The surface this antibody covers on its target, an actinomycete ketosteroid isomerase-related protein, has three parts: the flexible N-terminal stretch M1 to P10, a helical patch with D31, E35, H51 and D52, and a strand-and-loop region running through D79 and from L119 to E124. It is rich in acids, with R5 as a basic exception. Everything here, structures and outcomes alike, is computed; nothing has been measured.

HC and LC mark the antibody's heavy and light chains, and each chain is numbered sequentially.

Target sequence: MSAIRTTITPADVAHRWAAAWSAPTPDAFVDLYAEDGEYFDVTFGVRRRGHDLIATRHRLWHAAVSDCGMTVDDVHTGDGFVVVEVTGRGTFSGDDLGGGKMKATGKPFSGRSVAVLVLNPELEIVSCREYYDRAVMPGGAATPFGE

Starting antibody: VH: EVKLHQSGAELVNPGASVKISCKAPGYTRKKNIIEWVKQRPGHGLEWIGEIDIKDGATNYNEKFKDKATFTADTSSNTAYMQLSSLTSDDSAVYYCAKPFLTYWGQGTTVTVSS VL: DIELTQSPSSMYASLGERVTITCKASQDVNKHLNWFQQKPGKSPKTLIYHASWLADGVPSRFSGSGSGQDYSLIISSLEFEDMGIYYCLQLNDTTATFGGGTKLELK

Co-folded model of the target and the binder:
């Protein structure tokens, strides 16, 4: 019988979190969270608690953004938490976001994001707070100053 | 609140079997793993193995493979450990615990009469 | 199986003293190492997860550190309620193993 415990690290959770955004279905993304875990999209001001609502966020994003992907730029670990810096990419050509308040641009985007992942002793995400500039990701606005 | 409730103390004869229960309050969508630990006076703590209540998957310490058998009842979120062919070396306190031994049950004392 | 060697096996310390207990693994355990406290007649209580993560409700005078094969539990200022036996546990292998324990007594 194979071992049923995992030997991953906190940094592995961050890498899996980023990779799960690229997956076409929410299963890998949701399974990283504790059953009562929370995803807080600080930029849109929306909290989603529990697997069903977190899965909905993943589905809504993929319905809006084609070729959706996220790559890790850096990972910072602390006691009980991980901070991951990522670059998100895609094309905002599908459904509108924010309940229709943010209209699809039809344009590709590339933007930086930061997520704070608070972990329980089983290395499940109990709280995620994600910060980014929606005018850049997915909005496709002008590049940051100095570029 | 996470609470693990174990069955009561057992006084048993050599050669008999005993079955200890560990009831977990539980959300069942994910793995629900229970760890089992033995503590004999003067011998410290020994990890016996683990069971996932959700699907019955088990992992045993090789030392206990012929001594302990894990089962589970998913509907009541209860794990069981059966100890067979009891000897005085099996007299101990047996604990169940949450995954990674994050929270421990109150213990079940098994006394094998000499 | 991975062996864990705790040092010392027992010790005396005064209130307010800084106490250090060590745990050496026979091979790299990748910070999959927990610390527990057990008082007479009680279940073990988890103090530290993943080498350094303080468990909920554990006083901040407790801390853990280490990597690879070498780990430490530190009590920055000993209090009376800290008396008991301390155990390390590795969870890096399919078979988890405990250290032999360290008995901490008031001087």
């Amino acid at each position: 019988m194979s071992a049923i415990r995992t030997t991953i690290t906190p940094a592995d959770v961050a890498h899996r979190w980023a990779a799960a955004w690229s997956a076409p279905t929410p299963d890998a993304f949701v399974d990283l969270y504790a059953e009562d875990g929370e995803y807080f999209d600080v930029t849109f001001g929306v909290r989603r608690r529990g697997h069903d609502l977190i899965a909905t966020r993943h589905r809504l994003w993929h319905a809006a953004v084609s070729d959706c992907g996220m790559t890790v730029d850096d990972v910072h670990t602390g006691d009980g938490f991980v901070v991951v810096e990522v670059t998100g990419r895609g094309t905002f050509s599908g459904d509108d976001l924010g309940g229709g308040k943010m209209k699809a641009t039809g344009k590709p985007f590339s933007g930086r994001s930061v997520a704070v992942l608070v972990l329980n002793p089983e290395l499940e995400i109990v709280s995620c707070r994600e910060y980014y500039d929606r005018a850049v990701m997915p909005g496709g606005a002008a590049t940051p100053f100095g570029e | 609140e996470v609470k693990l409730h174990q069955s009561g103390a057992e006084l048993v004869n050599p050669g008999a079997s005993v079955k200890i229960s560990c009831k977990a309050p539980g959300y069942t969508r994910k793995k629900n793993i229970i760890e089992w630990v033995k503590q004999r006076p003067g011998h410290g703590l020994e990890w016996i193995g683990e069971i996932d209540i959700k699907d019955g998957a088990t992992n045993y310490n090789e030392k206990f493979k012929d001594k302990a058998t894990f089962t589970a009842d998913t509907s009541s979120n209860t794990a069981y450990m059966q100890l067979s062919s009891l000897t005085s070396d099996d007299s101990a306190v047996y604990y169940c615990a949450k995954p990674f031994l994050t929270y421990w049950g109150q213990g079940t004392t098994v006394t094998v009469s000499s | 199986d991975i062996e864990l060697t705790q040092s010392p096996s027992s010790m005396y310390a005064s209130l307010g003293e800084r106490v250090t207990i060590t745990c050496k693994a026979s091979q790299d355990v990748n910070k999959h190492l927990n610390w527990f406290q057990q008082k007479p007649g009680k279940s073990p209580k988890t103090l530290i997860y993943h080498a350094s993560w303080l468990a909920d409700g554990v006083p901040s005078r407790f801390s853990g550190s280490g990597s690879g094969q070498d780990y430490s539990l530190i009590i920055s200022s000993l209090e009376f309620e800290d008396m008991g036996i301390y155990y390390c546990l590795q969870l890096n292998d399919t078979t988890a193993t405990f250290g032999g324990g360290t008995k901490l007594e008031l001087k």

In the starting model, HC loop H1 faces the helical patch, HC E50 pairs with target R5, and LC W53 covers P10, D79, G80, L119 and L123. The starting antibody is the first running best.

Trial 1: HC R29S + P99R

What happens to binding of the target when the binder carries HC R29S + P99R? R29, in H1, packs on target E35 and H51 and hydrogen-bonds to H51. P99, in H3, only grazes E122.

Result: Binding probably deteriorates, so the running best stays. S29 has no steady target contact, and R99 makes only light ones with I4, T6 and E122. Serine probably lacks the reach and charge to replace arginine beside E35, though the two mutations aren't separated.

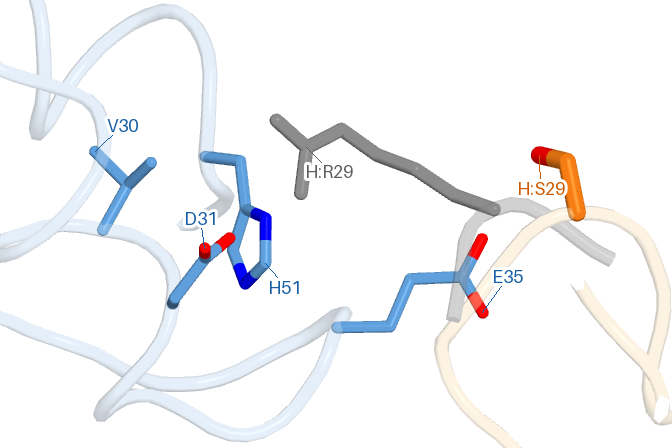
HC R29S near target residues V30, D31, E35 and H51; old side chain gray, new one orange, target residues blue. Throughout, dashed lines are the polar contacts of just the one model drawn; a bond that most other predictions lack is treated as absent in the text.

Trial 2: HC E50D

Does HC E50D compromise recognition of the target? E50, in H2, packs on target I4 and R5 and forms a salt bridge with R5.

Result: Yes, recognition is predicted to be compromised, and the mutant is dropped. The model can't place it reliably, so there are no new contacts to read. Aspartate keeps the negative charge but is shorter, and probably reaches R5 less well.

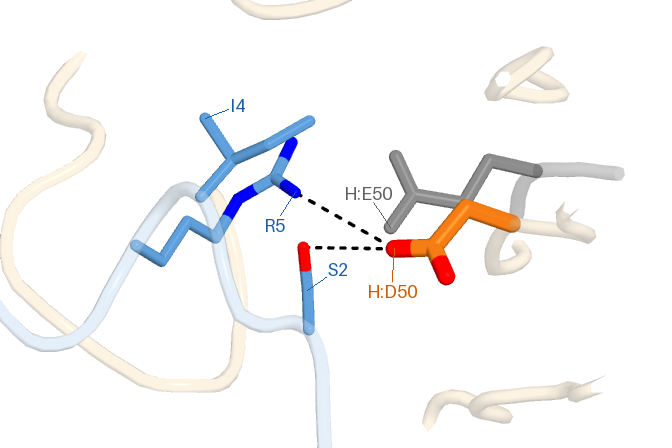
HC E50D near target residues S2, I4 and R5.

Trial 3: HC R29H + LC H50V + LC W53K

How would you characterise the impact of HC R29H + LC H50V + LC W53K on the bound state? HC R29 has the E35 and H51 contacts described above. In LC loop L2, the H50 side chain hydrogen-bonds to the backbone of P121 and packs on L123, while W53 lies across P10, D79, G80, L119 and L123.

Result: The bound state is predicted to be strongly destabilised, and the running best stands. There is no reliable pose to inspect. Lysine can't offer tryptophan's broad aromatic face and valine can't hydrogen-bond through its side chain, but the three effects can't be separated.

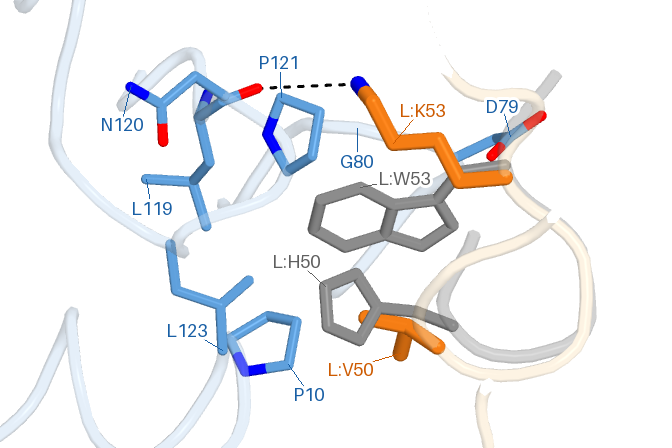
LC W53K and H50V near target residues P10, D79, G80, L119, N120, P121 and L123.

Trial 4: HC R29L

I'd be very thankful if you could tell me whether the HC R29L mutant loses or gains affinity relative to the running best. R29 still sits against target E35 and H51.

Result: It is predicted to lose a great deal of affinity, and is not kept. The pose is again unreliable. This mutation stands alone, so the loss belongs to position 29: leucine is uncharged and greasy, probably a poor match for a polar, acidic patch.

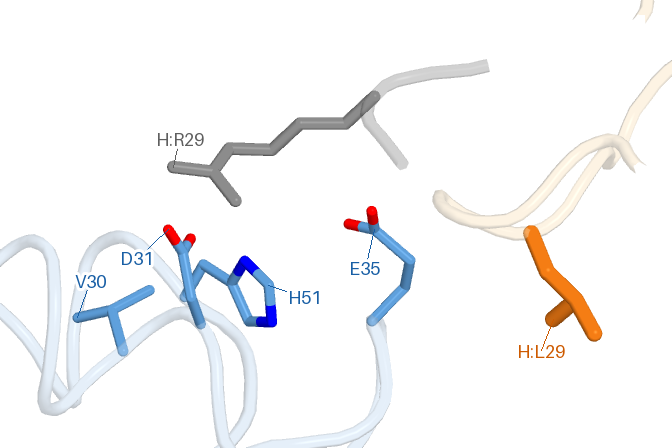
HC R29L, laid onto the earlier design's pose, near target residues V30, D31, E35 and H51.

Trial 5: HC N59E + LC W53R

If HC N59E + LC W53R went into the binder, would the complex with the target be more or less stable? HC N59, in H2, makes only slight contact with target R5. LC W53 covers the same five residues as before.

Result: Much less stable, by prediction, so the running best is unchanged. No trustworthy contacts emerge. Arginine is long and charged but lacks tryptophan's aromatic surface, which may matter here; N59E could also contribute.

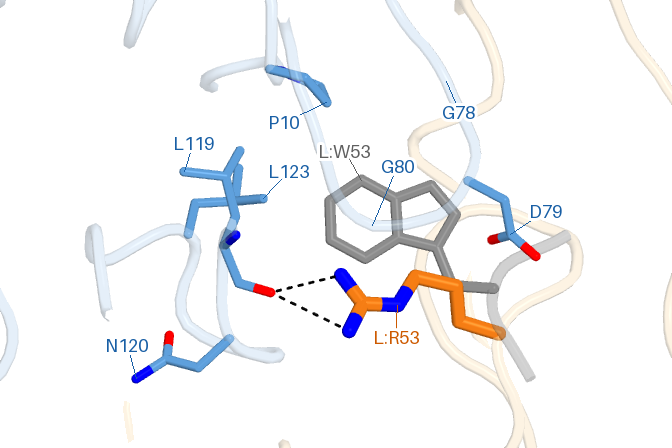
LC W53R near target residues P10, G78, D79, G80, L119, N120 and L123.

Trial 6: HC Y27R + HC A57K + LC H32K

What happens to binding of the target when the binder carries HC Y27R + HC A57K + LC H32K? HC Y27, in H1, packs on target E35, and HC A57, in H2, just brushes I4. LC H32, in L1, hydrogen-bonds through its side chain to the backbone of T7 and packs on T7 and I8.

Result: Binding probably improves, and this mutant becomes the running best. R27 packs on E35 and adds a salt bridge with E124, K57 packs on I4, and K32 keeps the old contacts of H32. HC R29 also gains a salt bridge with target D52. Added positive charge probably suits this acidic surface, but the trio shares the credit.

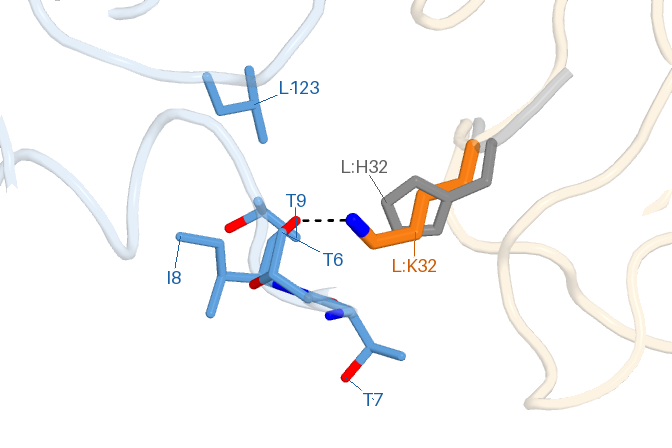
LC H32K near target residues T6, T7, I8, T9 and L123.

Trial 7: LC K32H

Does LC K32H compromise recognition of the target? It reverses one of the three mutations just adopted. K32 hydrogen-bonds to the T7 backbone and packs on T7 and I8.

Result: Yes, recognition is predicted to be compromised, so K32 stays. H32 now packs only on T7, and the salt bridge between HC R29 and target D52 disappears too. Histidine is shorter than lysine and probably covers less of this stretch.

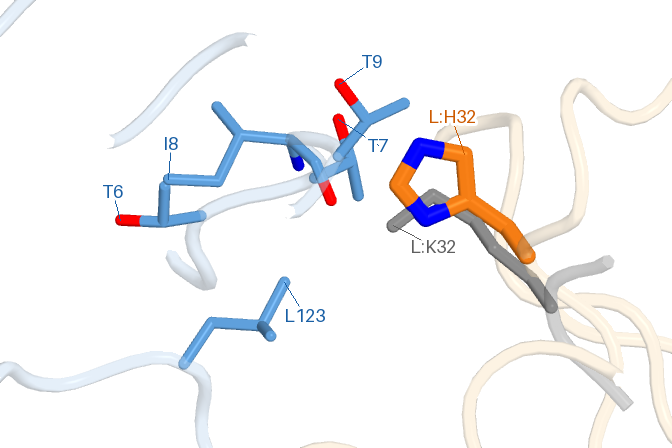
LC K32H near target residues T6, T7, I8, T9 and L123.

Trial 8: HC P99V

How would you characterise the impact of HC P99V on the bound state? P99 now packs on target E122.

Result: The bound state is predicted to be essentially unaltered, and the mutant is not carried forward. V99 packs on P121 and E122, and LC L91 gains a backbone hydrogen bond to R5. Against that, HC K30 loses H51, HC T102 loses P121 and LC K32 loses its T7 hydrogen bond. Gains and losses may simply offset.

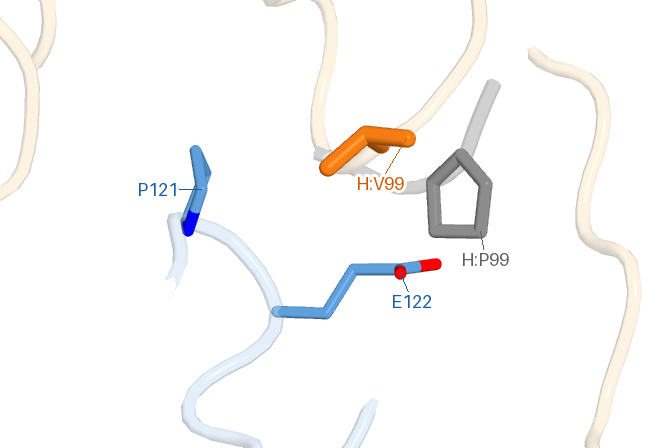
HC P99V near target residues P121 and E122.

Trial 9: HC P99G

I'd be very thankful if you could tell me whether the HC P99G mutant loses or gains affinity relative to the running best. The starting point is the same P99, packed on target E122.

Result: It is predicted to gain affinity, and becomes the running best. G99 itself only skims P121 and E122, while HC Y103 now packs on P121; the LC K32 hydrogen bond to T7 is lost. Glycine is small and flexible, which may let H3 settle better.

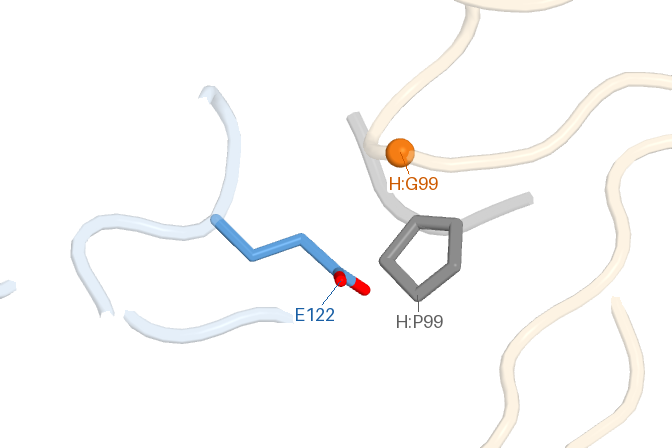
HC P99G near target residue E122.

Trial 10: HC F100L + L101I

If HC F100L + L101I went into the binder, would the complex with the target be more or less stable? F100, in H3, packs on target R5, T6 and E122. Its neighbour L101 has no steady target contact.

Result: More stable, by prediction, and the pair is carried forward as the running best. L100 packs on the same three residues and I101 still touches nothing steadily. Elsewhere, HC E50 gains a hydrogen bond to the I4 backbone, LC K32 recovers its bond to T7, and LC T94 packs on S2. The smaller leucine may ease the fit, but the contacts don't say which mutation helps.

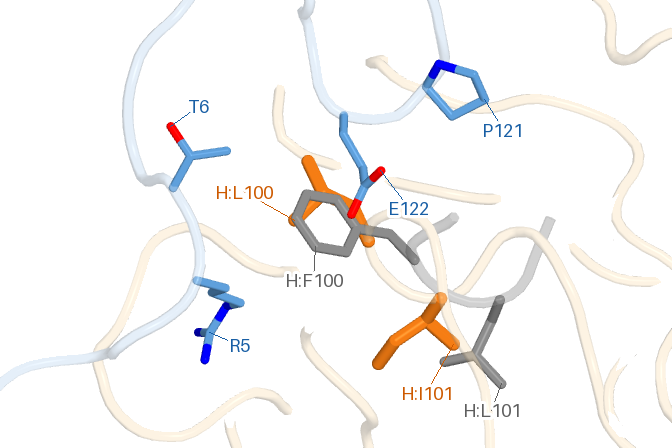
HC F100L and L101I near target residues R5, T6, P121 and E122.

Trial 11: HC R27Y

What happens to binding of the target when the binder carries HC R27Y? R27 now forms salt bridges with target E122 and E124.

Result: Binding probably stays level, and R27 is retained. Y27 merely grazes E35, so the contacts alone would suggest a loss. Perhaps tyrosine's aromatic bulk compensates for the missing charge; the model doesn't show how.

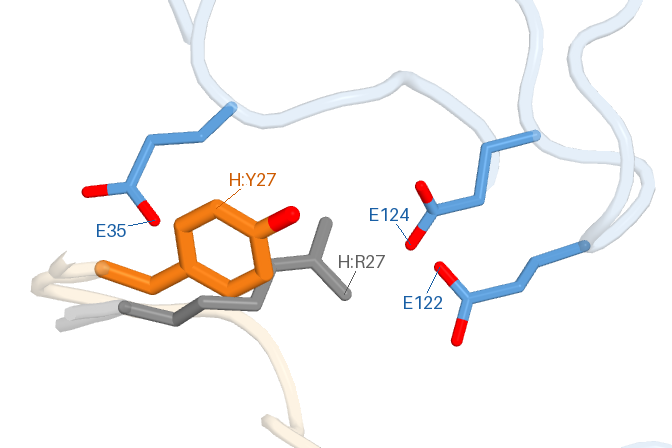
HC R27Y near target residues E35, E122 and E124.

Trial 12: HC K98V + LC L54Y

Does HC K98V + LC L54Y compromise recognition of the target? HC K98, in H3, lightly touches target E122, and LC L54, in L2, has no steady contact.

Result: Yes, recognition is predicted to be badly compromised, and the running best holds. V98 touches nothing steadily, while Y54 gains a backbone hydrogen bond to D79. HC R29 picks up a salt bridge with E122, but HC R27 loses its one with E124 and HC T28 loses its hydrogen bonds to E35. Losing K98's positive charge near acids may hurt, though L54Y isn't ruled out.

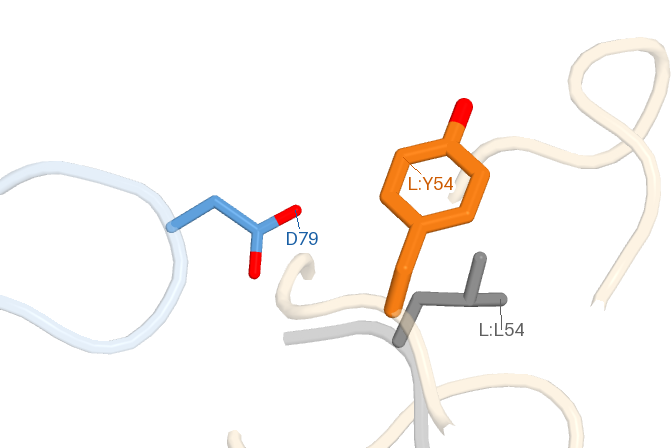
LC L54Y near target residue D79.

Trial 13: HC T28K + R29H

How would you characterise the impact of HC T28K + R29H on the bound state? T28 hydrogen-bonds to target E35 through both backbone and side chain. R29 makes a backbone hydrogen bond to E35, packs on H51 and pairs with D52.

Result: The bound state is predicted to be about unaltered, and the mutant is not adopted. K28 and H29 both keep backbone hydrogen bonds to E35, and H29 packs on E35 and H51. The D52 salt bridge goes, but HC K30 gains one with D31, so one charge pairing may make up for the other.

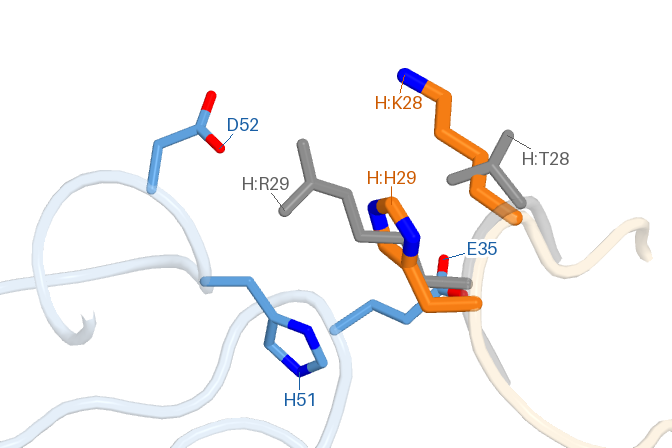
HC R29H and T28K near target residues E35, H51 and D52.

Trial 14: HC R27N + HC D52W + LC D93S

I'd be very thankful if you could tell me whether the HC R27N + HC D52W + LC D93S mutant loses or gains affinity relative to the running best. HC R27 pairs with target E122 and E124, HC D52 slightly touches I4, and LC D93, in L3, makes a backbone hydrogen bond to R5.

Result: It is predicted to lose a great deal of affinity, and is rejected. N27 hydrogen-bonds to E35, W52 still only grazes I4, and S93 keeps its backbone bond. HC T28 loses its hydrogen bonds to E35, and HC R29 its salt bridge with target D52. Swapping a small acid for bulky tryptophan may disturb H2, but no single mutation can be blamed.

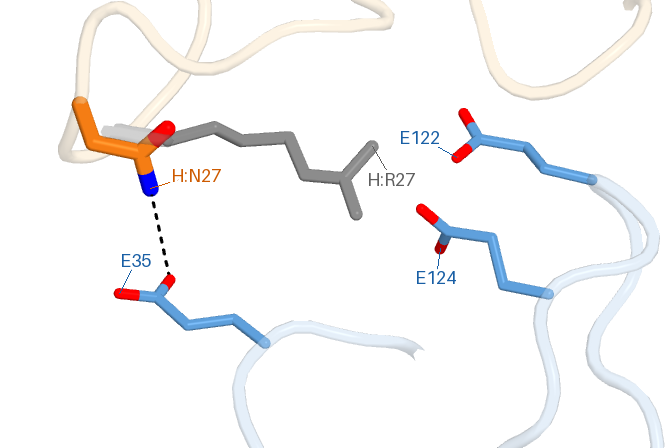
HC R27N near target residues E35, E122 and E124.

The best design overall is therefore the one from trial 10, carrying HC Y27R, A57K, P99G, F100L and L101I with LC H32K. It is predicted to bind far better than the starting antibody.

Final antibody: VH: EVKLHQSGAELVNPGASVKISCKAPGRTRKKNIIEWVKQRPGHGLEWIGEIDIKDGKTNYNEKFKDKATFTADTSSNTAYMQLSSLTSDDSAVYYCAKGLITYWGQGTTVTVSS VL: DIELTQSPSSMYASLGERVTITCKASQDVNKKLNWFQQKPGKSPKTLIYHASWLADGVPSRFSGSGSGQDYSLIISSLEFEDMGIYYCLQLNDTTATFGGGTKLELK

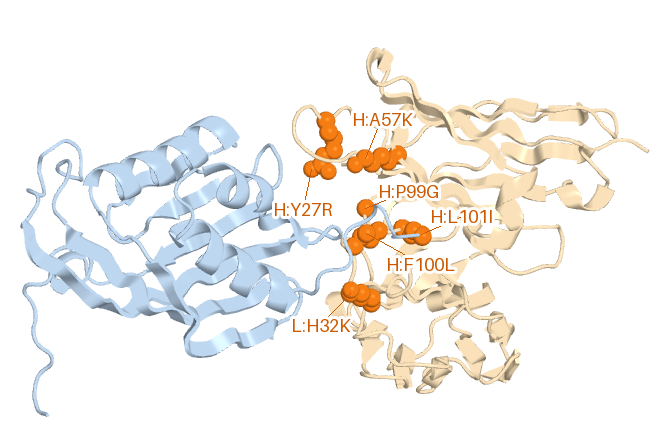
The whole final complex, target pale blue and binder pale orange, with the side chains that differ from the start as orange spheres.

What this target wants from a binder

The predictions favor positive charge facing the acidic patch. At HC 29, arginine is the safest choice: leucine alone fares far worse, serine fares worse alongside P99R, and histidine is tolerated only in the later background, paired with T28K. At HC 27, arginine and tyrosine come out level, so its salt bridges look optional.

Around the N-terminal stretch, HC E50 should stay glutamate to meet R5; even aspartate is predicted to be worse. LC 32 favors lysine over histidine beside T7 and I8. LC L3 adds backbone hydrogen bonds to R5 from D93 and T94.

LC W53 appears to need its broad aromatic surface over P10, G80, L119 and L123. Lysine and arginine there both appear in far weaker mutants, though never alone. LC H50, which reaches P121 and L123, is best left in place for the same guarded reason.

In H3, the predictions favor glycine at HC 99 over proline or valine, and accept leucine at HC 100 when isoleucine follows. Be wary of removing HC K98 or putting tryptophan at HC 52: both occur in much weaker combinations, with the cause unresolved.